Editing an antibody Fv against a bacterial tRNA-binding domain-containing protein

The target was a bacterial tRNA-binding domain-containing protein: MTDTTNTNTIEWDDFLRVEMRVGTIISAEINKKAKKPAYVMEVSLGELGTKRSSAQITVNYTPEELIGRRVLCVCNFPIKRIAGIKSEVLITGAADENGAIVLAEFNLPVPDGARLA

The starting Fv, numbered sequentially along its heavy (HC) and light (LC) chains, was: VH: QVQLVQSGAEVKKPGSSVKVSCKASGGTSTTAAFSWVRQAPGQGLEYLGEVYLDDGDPNYNKKFKGRVTITADKSTSTAYMELSSLRSEDTAVYYCARIDFFMDDDGYAIAYWGQGTMVTVSS VL: DVVMTQSPLSLPVTLGQPASISCRSSQSLLLHNGDTYLNWFQQRPGQSPRRLIYKASNRDSGVPDRFSGSGSGTDFTLKISRVEAEDVGVYYCMQSLIIPDTFGQGTKLEIK

The predicted pose of the binder on its target:
């Protein structure tokens, strides 16, 4: 294991450079253009408007279960074309023990568009 | 077999506009995106933008923001690219194409290119 | 924008010999789903481009076995195992992950 003291630390401005915000999933449906199972979702980011995302999260979630979830989004990646859709934000999550994605969420009310702190 | 047939060559004066059409025939999927790519004489390829045929949703290369408009007519399976405020450096062959990943509902995409439309801008 | 860099830009090859073309992207073209959004095109003299390879390593329909693609992340290679006269033309790599799509400068393949 490599000793990484001081060589891997970040400053507050580094943290802020990743634009992470709260969003609420307001629609979710199967991405029919994708060969691997994925959803196309619309995410409300408050004053930033509604943004699209495609994610392979079909193992742990149904579309109905996704509606209303408050999720953590990265908002300043370049816009990507993923399986036939324009993907404007990354909905974040982590792999469970089986490799399926579990979403990062907020368990109490937070306004859409709030910056992560 | 899918064919992309483009409108004919154009000679234009600086400051004017050009509109190129691209008609798909032979079973083109309505979920496809049509992309526009140009090639100046003796030079490489440059992406202008795209449009999804099913809903007319465009994406543009920001380099051409404000000068390029890309539209689609789903009923005729035709895409259009309009470039305004033409300059001599816009002289190029303009291709429409079906691009990668949007055209593959069953495993892989077959990319088809139109025959190209020569646009010459000269005074 | 993603910068695509091809090497070499000019490639004279003896008929029947192998050829190799490199392409490097300024950003990773690997998506977390395992797909890699790099494509190879061939443009024969006087013709429209033709796709040879999609998703880094998949040959398009009707493309001969002598063409193969490899690579992941940022470094990609197109190989022709035995060059034939019909292979003369310009070869382009293209990324299609990040808007706008961007092409390499092209590699002109000639028989010497």
């Amino acid at each position: 294991m490599t000793d990484t003291t001081n060589t891997n630390t970040i400053e507050w401005d580094d943290f802020l450079r990743v634009e992470m915000r709260v969003g609420t999933i307001i629609s979710a449906e199967i991405n029919k253009k994708a060969k691997k199972p994925a959803y196309v979702m619309e995410v409300s980011l408050g004053e930033l408007g509604t943004k699209r995302s495609s994610a392979q999260i079909t193992v742990n979630y149904t579309p109905e279960e996704l509606i209303g979830r408050r999720v953590l989004c990265v908002c300043n990646f370049p816009i990507k074309r993923i399986a036939g859709i324009k993907s404007e934000v990354l909905i974040t999550g982590a792999a469970d023990e089986n490799g399926a994605i579990v979403l990062a969420e907020f368990n109490l009310p937070v306004p859409d568009g709030a910056r992560l702190a | 077999q899918v064919q992309l047939v483009q409108s004919g060559a154009e000679v234009k004066k600086p400051g004017s506009s050009v509109k190129v059409s691209c008609k798909a025939s032979g079973g083109t999927s309505t979920t496809a995106a049509f992309s526009w790519v140009r090639q100046a004489p003796g030079q490489g390829l440059e992406y202008l933008g795209e449009v999804y045929l099913d809903d007319g949703d465009p994406n543009y290369n920001k380099k051409f923001k404000g000068r390029v408009t890309i539209t689609a007519d789903k009923s005729t399976s035709t895409a259009y690219m309009e470039l305004s405020s033409l300059r001599s450096e816009d002289t190029a062959v303009y291709y429409c194409a079906r691009i990668d990943f949007f055209m593959d509902d069953d495993g892989y995409a077959i990319a088809y290119w139109g025959q190209g439309t020569m646009v010459t801008v000269s005074s | 924008d993603v910068v695509m860099t091809q090497s070499p830009l000019s490639l004279p090859v003896t008929l029947g010999q192998p050829a190799s073309i490199s392409c490097r992207s300024s950003q990773s073209l690997l998506l977390h789903n395992g797909d890699t959004y790099l494509n190879w095109f061939q443009q024969r003299p006087g013709q429209s481009p033709r796709r040879l390879i999609y998703k880094a390593s998949n040959r398009d329909s009707g493309v001969p076995d002598r063409f193969s693609g490899s690579g992941s992340g940022t470094d990609f290679t197109l190989k022709i195992s035995r060059v034939e006269a019909e292979d003369v033309g310009v070869y382009y790599c293209m990324q299609s992950l990040i808007i706008p799509d961007t092409f390499g400068q092209g590699t002109k393949l000639e028989i010497k």

All structures and binding outcomes here came from prediction, and none was measured.

The first mutant was HC D104→L + HC D106→N + LC D101→Y. Both HC aspartates grazed target K35, and LC D101 formed a salt bridge with target R81. The edits were expected to weaken binding greatly, so the start remained the running best. No reliable pose emerged; lost negative charge or a bulky ring beside target R81 may have been responsible.

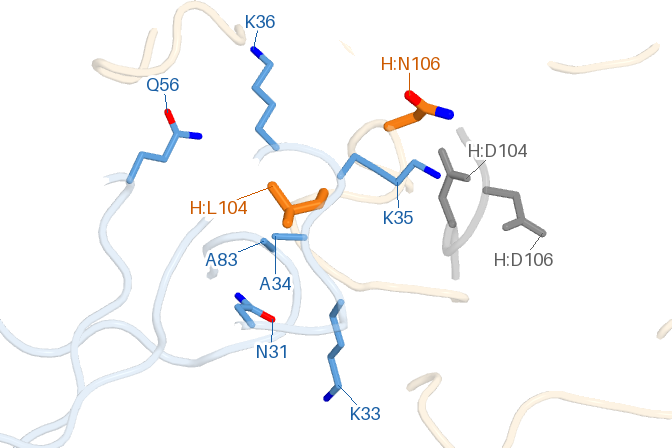
HC D104→L + HC D106→N laid onto the earlier pose near target K35, with old side chains gray, new ones orange and target residues blue. In every panel, a dashed line is a polar contact in that particular model; a bond that most other predictions lack is treated as absent in the text.

In LC H32→D + LC S96→D, the histidine had lacked a steady partner, while the serine had a backbone hydrogen bond to target R81. The predicted hold on the target was looser, and both edits were dropped. The mutant could not be placed with confidence, leaving the cause unclear.

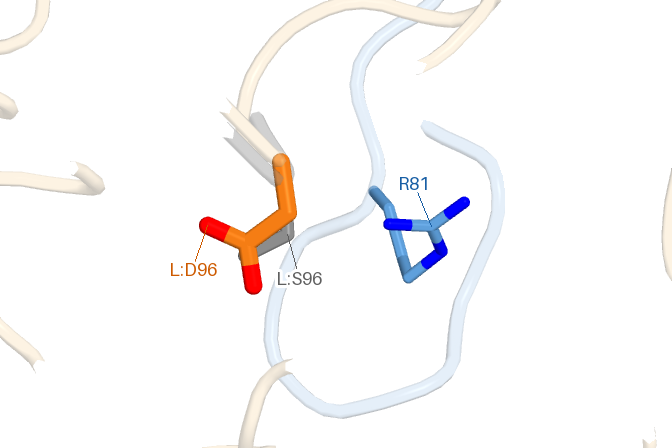
LC S96→D beside target R81.

HC E50→W + HC D57→E + HC D106→Q altered a salt-bridge partner of target R81 and residues brushing target K86 and K35, respectively. The modelled interaction was weakened, and the mutant was set aside. Its pose was uncertain, but tryptophan plausibly suited the arginine less than glutamate had.

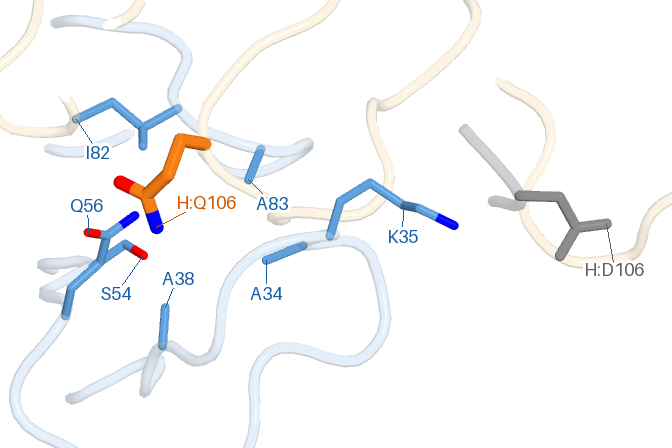
HC D106→Q laid onto the earlier pose near target A34 and K35.

HC A33→V enlarged a residue with no lasting target contact. The computed verdict on binding was about steady, and the start stayed the running best. Valine found no partner either, which probably explained the indifference.

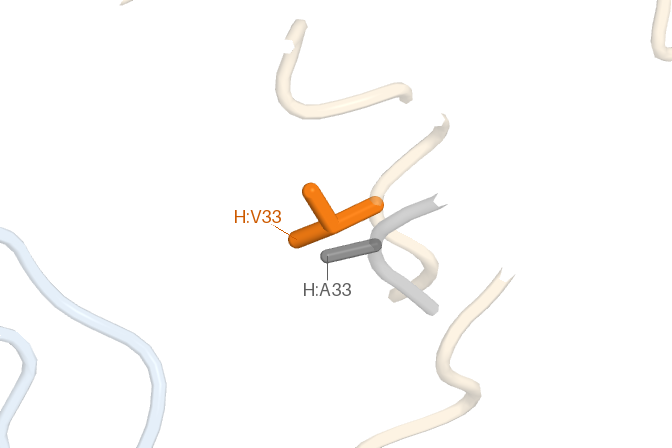
HC A33→V, with no target residue close enough to draw.

Next came HC M103→D + LC L31→Y + LC N33→D. The methionine had no regular contact, the leucine rested against target I82, and the asparagine had a backbone hydrogen bond to target K36. The finding was a stronger predicted interaction, making this the running best. LC Y31 lay against both target K80 and I82, LC I98 also reached that lysine, LC D33 kept the hydrogen bond, and HC D103 skimmed target K35. Broader packing and added acids near lysines may both have helped.

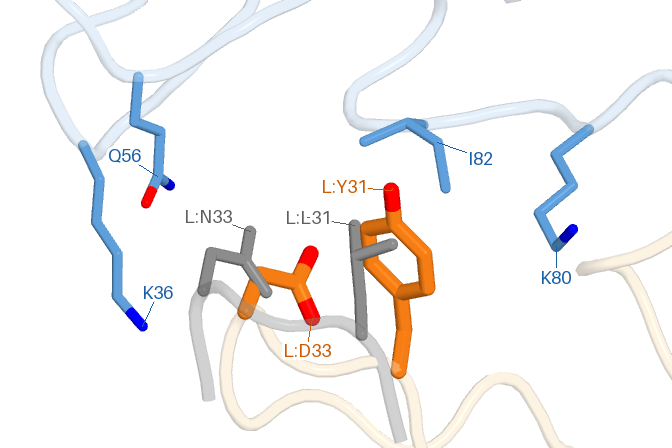
LC L31→Y + LC N33→D among target K36, Q56, K80 and I82.

HC I110→E + LC H32→D replaced two residues without steady target contacts. The pair was expected to improve binding and was carried forward. LC D32 gained a backbone hydrogen bond to target Q56, while HC E110 could at most have helped indirectly. In hindsight, LC S96→D seemed the likelier liability in the second mutant.

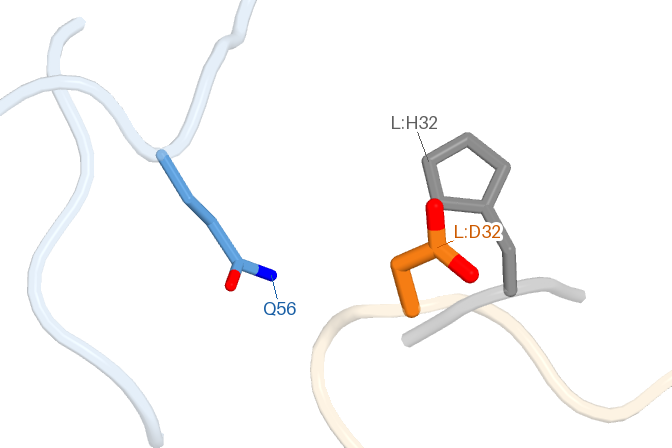
LC H32→D beside target Q56.

LC Y31→L + LC D32→H + LC D33→N restored the original loop. Its tyrosine had covered target K80 and I82, LC D32 had bonded to target Q56, and LC D33 had by now made only glancing contacts. The predicted hold was far looser, and the reversal was discarded. Leucine reached only target I82, and the other two scarcely met the target. Lost contacts with target K80 and Q56 probably outweighed new packing of HC D105 against target K35.

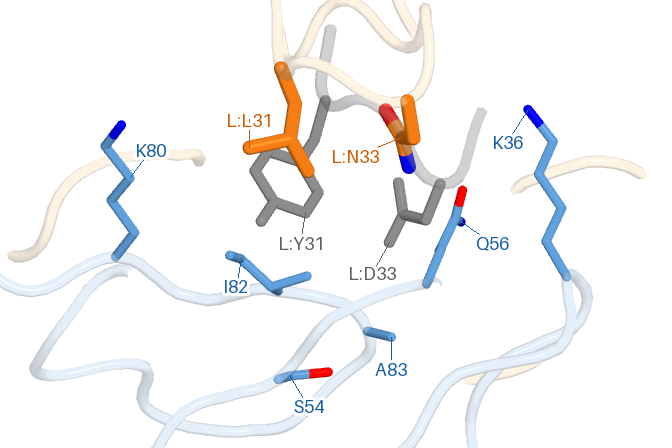
LC Y31→L + LC D33→N near target K36, Q56, K80 and I82.

In HC Y52→T + LC D32→Y + LC D101→Q, the old residues had respectively brushed target R81 and G84, bonded to target Q56 and paired with target R81. The modelled interaction was greatly weakened, so the running best stood. HC T52 met target R81, LC Y32 lay against target F77 and L90, and LC Q101 had no steady partner. The pose shifted, and despite other new contacts, losing the backbone hydrogen bonds from LC S96 and LC L97 to target R81 was probably costly.

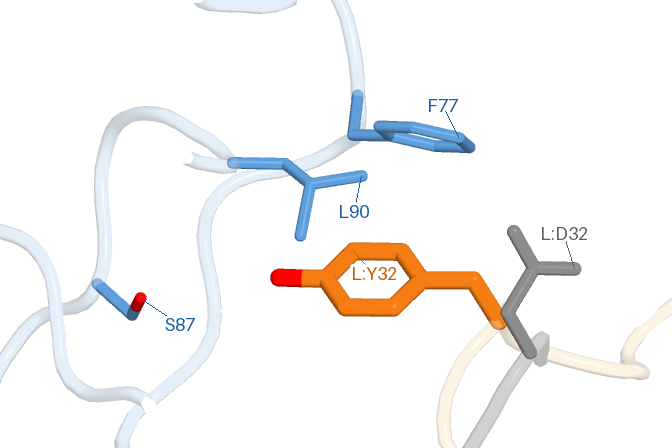
LC D32→Y near target F77, S87 and L90, with the old binder laid onto the new pose.

HC F101→Y added a hydroxyl to a ring with no consistent target contact. The computed verdict was improved binding, and this became the running best. The tyrosine nestled against target K33, A83 and G84, and HC D103 gained packing with target K32. This lone edit earned the credit, perhaps because a polar-tipped ring settled the loop against a polar surface.

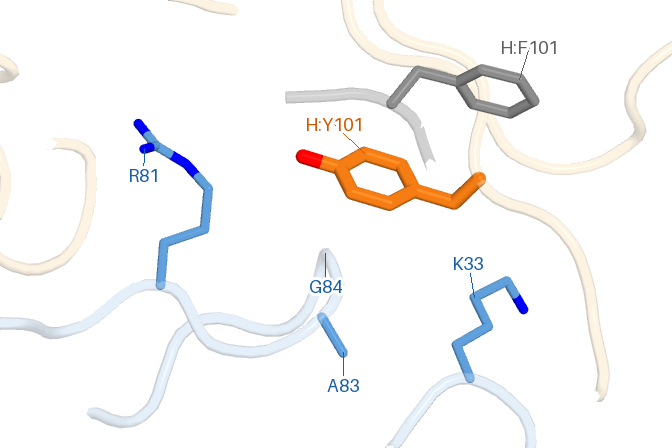
HC F101→Y near target K33, A83 and G84, with the old binder laid onto the new pose.

HC N59→Y + HC Y101→Q + LC Y31→Q replaced a hydrogen-bond partner of target K86 and the rings covering target K33, A83 and G84 and target K80 and I82. The main result was a weaker predicted interaction, and the edits were dropped. HC Y59 packed against target I79 and K86, and LC Q31 hydrogen-bonded to target K80, but HC Q101 merely grazed target R81, and HC D103 lost target K32 and K33. Flexible glutamines probably could not replace the rings' broad surfaces.

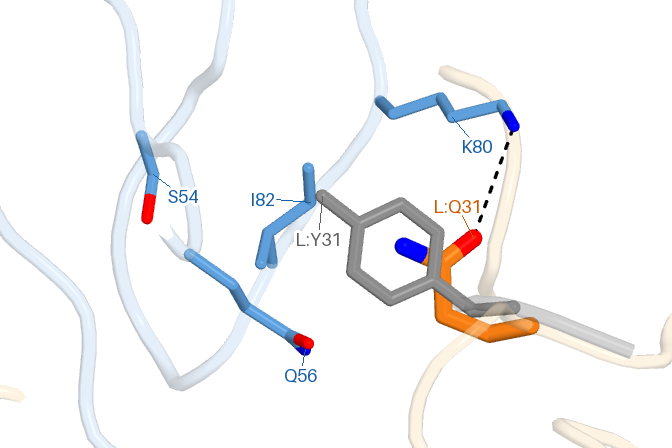
LC Y31→Q near target K80 and I82.

In HC A33→V + HC Y108→K + HC A109→E + LC D101→L, only the aspartate had held a steady contact, its salt bridge to target R81. The set was expected to improve binding and became the running best. HC V33 and LC L101 lightly touched that arginine, HC E50 packed against it, and HC Y52 moved from target G84 to target I85 and K86. HC K108 and HC E109 found no partners, and LC D32 lost its bond to target Q56. Repacking may have compensated for the missing salt bridge, though no single edit could be credited.

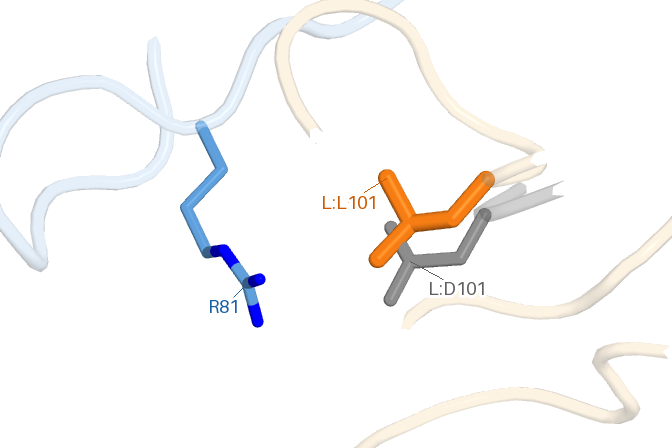
LC D101→L beside target R81.

HC T30→Q + HC Y101→H changed a threonine without a steady partner and the ring lying on target K33, A83 and G84. The predicted hold was much looser, and neither edit was kept. Neither new residue engaged the target, HC T31 lost its hydrogen bond to target K33, and HC D103 left target K32. New salt bridges elsewhere apparently could not make up for the tyrosine's packing.

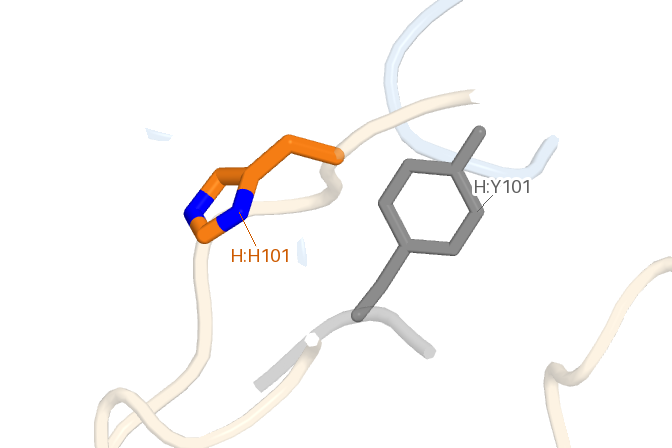
HC Y101→H, with the old binder laid onto the new pose and no target residue close enough to draw.

LC I99→L altered a residue that packed against target I79 and hydrogen-bonded to it backbone to backbone. The modelled interaction was essentially preserved, and the running best kept isoleucine. Leucine made both contacts, presumably because it is similar in size and the bond needed only the main chain.

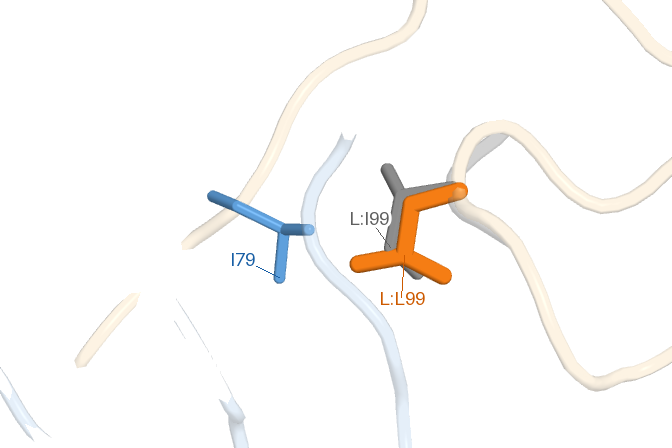
LC I99→L beside target I79.

In HC D103→E + HC D104→G + LC Y31→L + LC D32→Y, the old HC pair had engaged target K32 and K33, LC Y31 had covered target K80 and I82, and LC D32 had grazed target Q56. The computed verdict was much worse binding, and the mutant was discarded. HC G104 kept a backbone bond to target K32, and LC Y32 reached target S54 and Q56. However, HC E103 lacked the salt bridge to target K33, and LC L31 again missed target K80; either loss could have mattered.

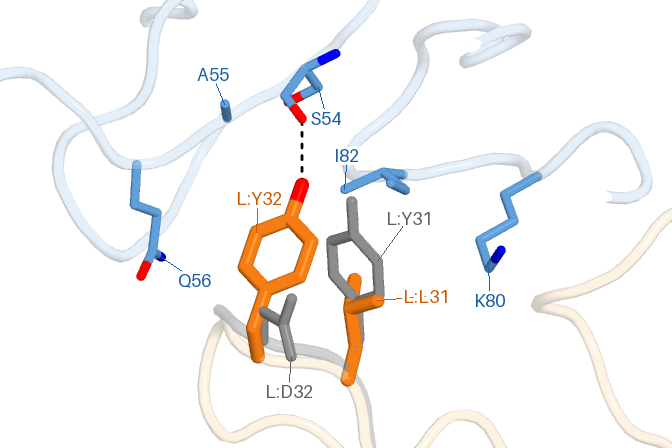
LC Y31→L + LC D32→Y near target S54, Q56, K80 and I82.

HC F102→G + HC D103→S + HC D106→E replaced a ring skimming target K32 and K33, the acid engaging both, and an acid resting on target K35. The upshot was a weaker predicted interaction, leaving the running best unchanged. Glycine gained a backbone hydrogen bond to target K33, but serine hardly touched that lysine, glutamate lost contact, and HC D104 lost its bond to target K32. New LC contacts with target K35 and Q56 seemingly did not offset these losses.

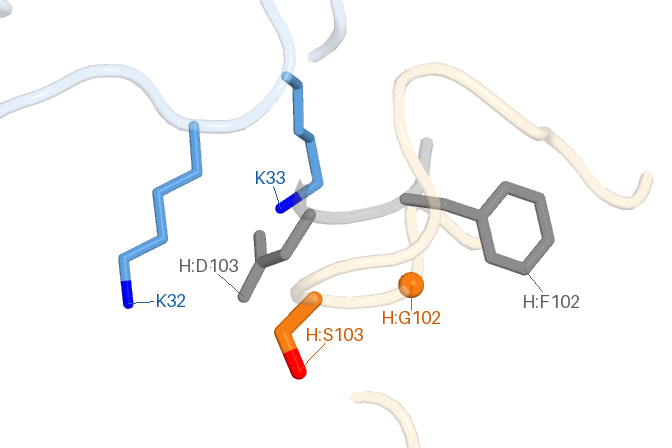
HC F102→G + HC D103→S beside target K32 and K33.

The eleventh mutant was the best overall, with a confidently modelled interface and far better predicted binding than the start: VH: QVQLVQSGAEVKKPGSSVKVSCKASGGTSTTAVFSWVRQAPGQGLEYLGEVYLDDGDPNYNKKFKGRVTITADKSTSTAYMELSSLRSEDTAVYYCARIDYFDDDDGKEEAYWGQGTMVTVSS VL: DVVMTQSPLSLPVTLGQPASISCRSSQSLLYDDGDTYLNWFQQRPGQSPRRLIYKASNRDSGVPDRFSGSGSGTDFTLKISRVEAEDVGVYYCMQSLIIPLTFGQGTKLEIK

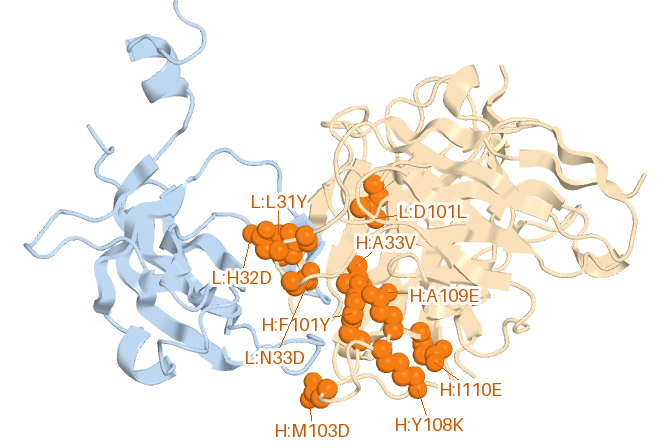
The final complex, with the target pale blue, the binder pale orange and side chains that differ from the start as orange spheres.

Against this lysine-rich surface, the predictions favored tyrosines for packing and well-placed acids. HC Y101 covered target K33, A83 and G84, LC Y31 covered target K80 and I82, and HC Y52 covered target I85 and K86. HC E50, HC D57 and HC D103 paired with target R81, K86 and K33, respectively, supported by hydrogen bonds from the polar HC T31 and HC N59. Aliphatic residues at LC 97 to 99 lay along target P78 to R81, secured by backbone hydrogen bonds.

The predictions disfavored mutants that shrank those tyrosines, replaced HC E50 or HC D103, or put tyrosine at LC 32, although these edits always came with others. Not every salt bridge was needed: leucine served at LC 101 in a design where HC E50 still held target R81.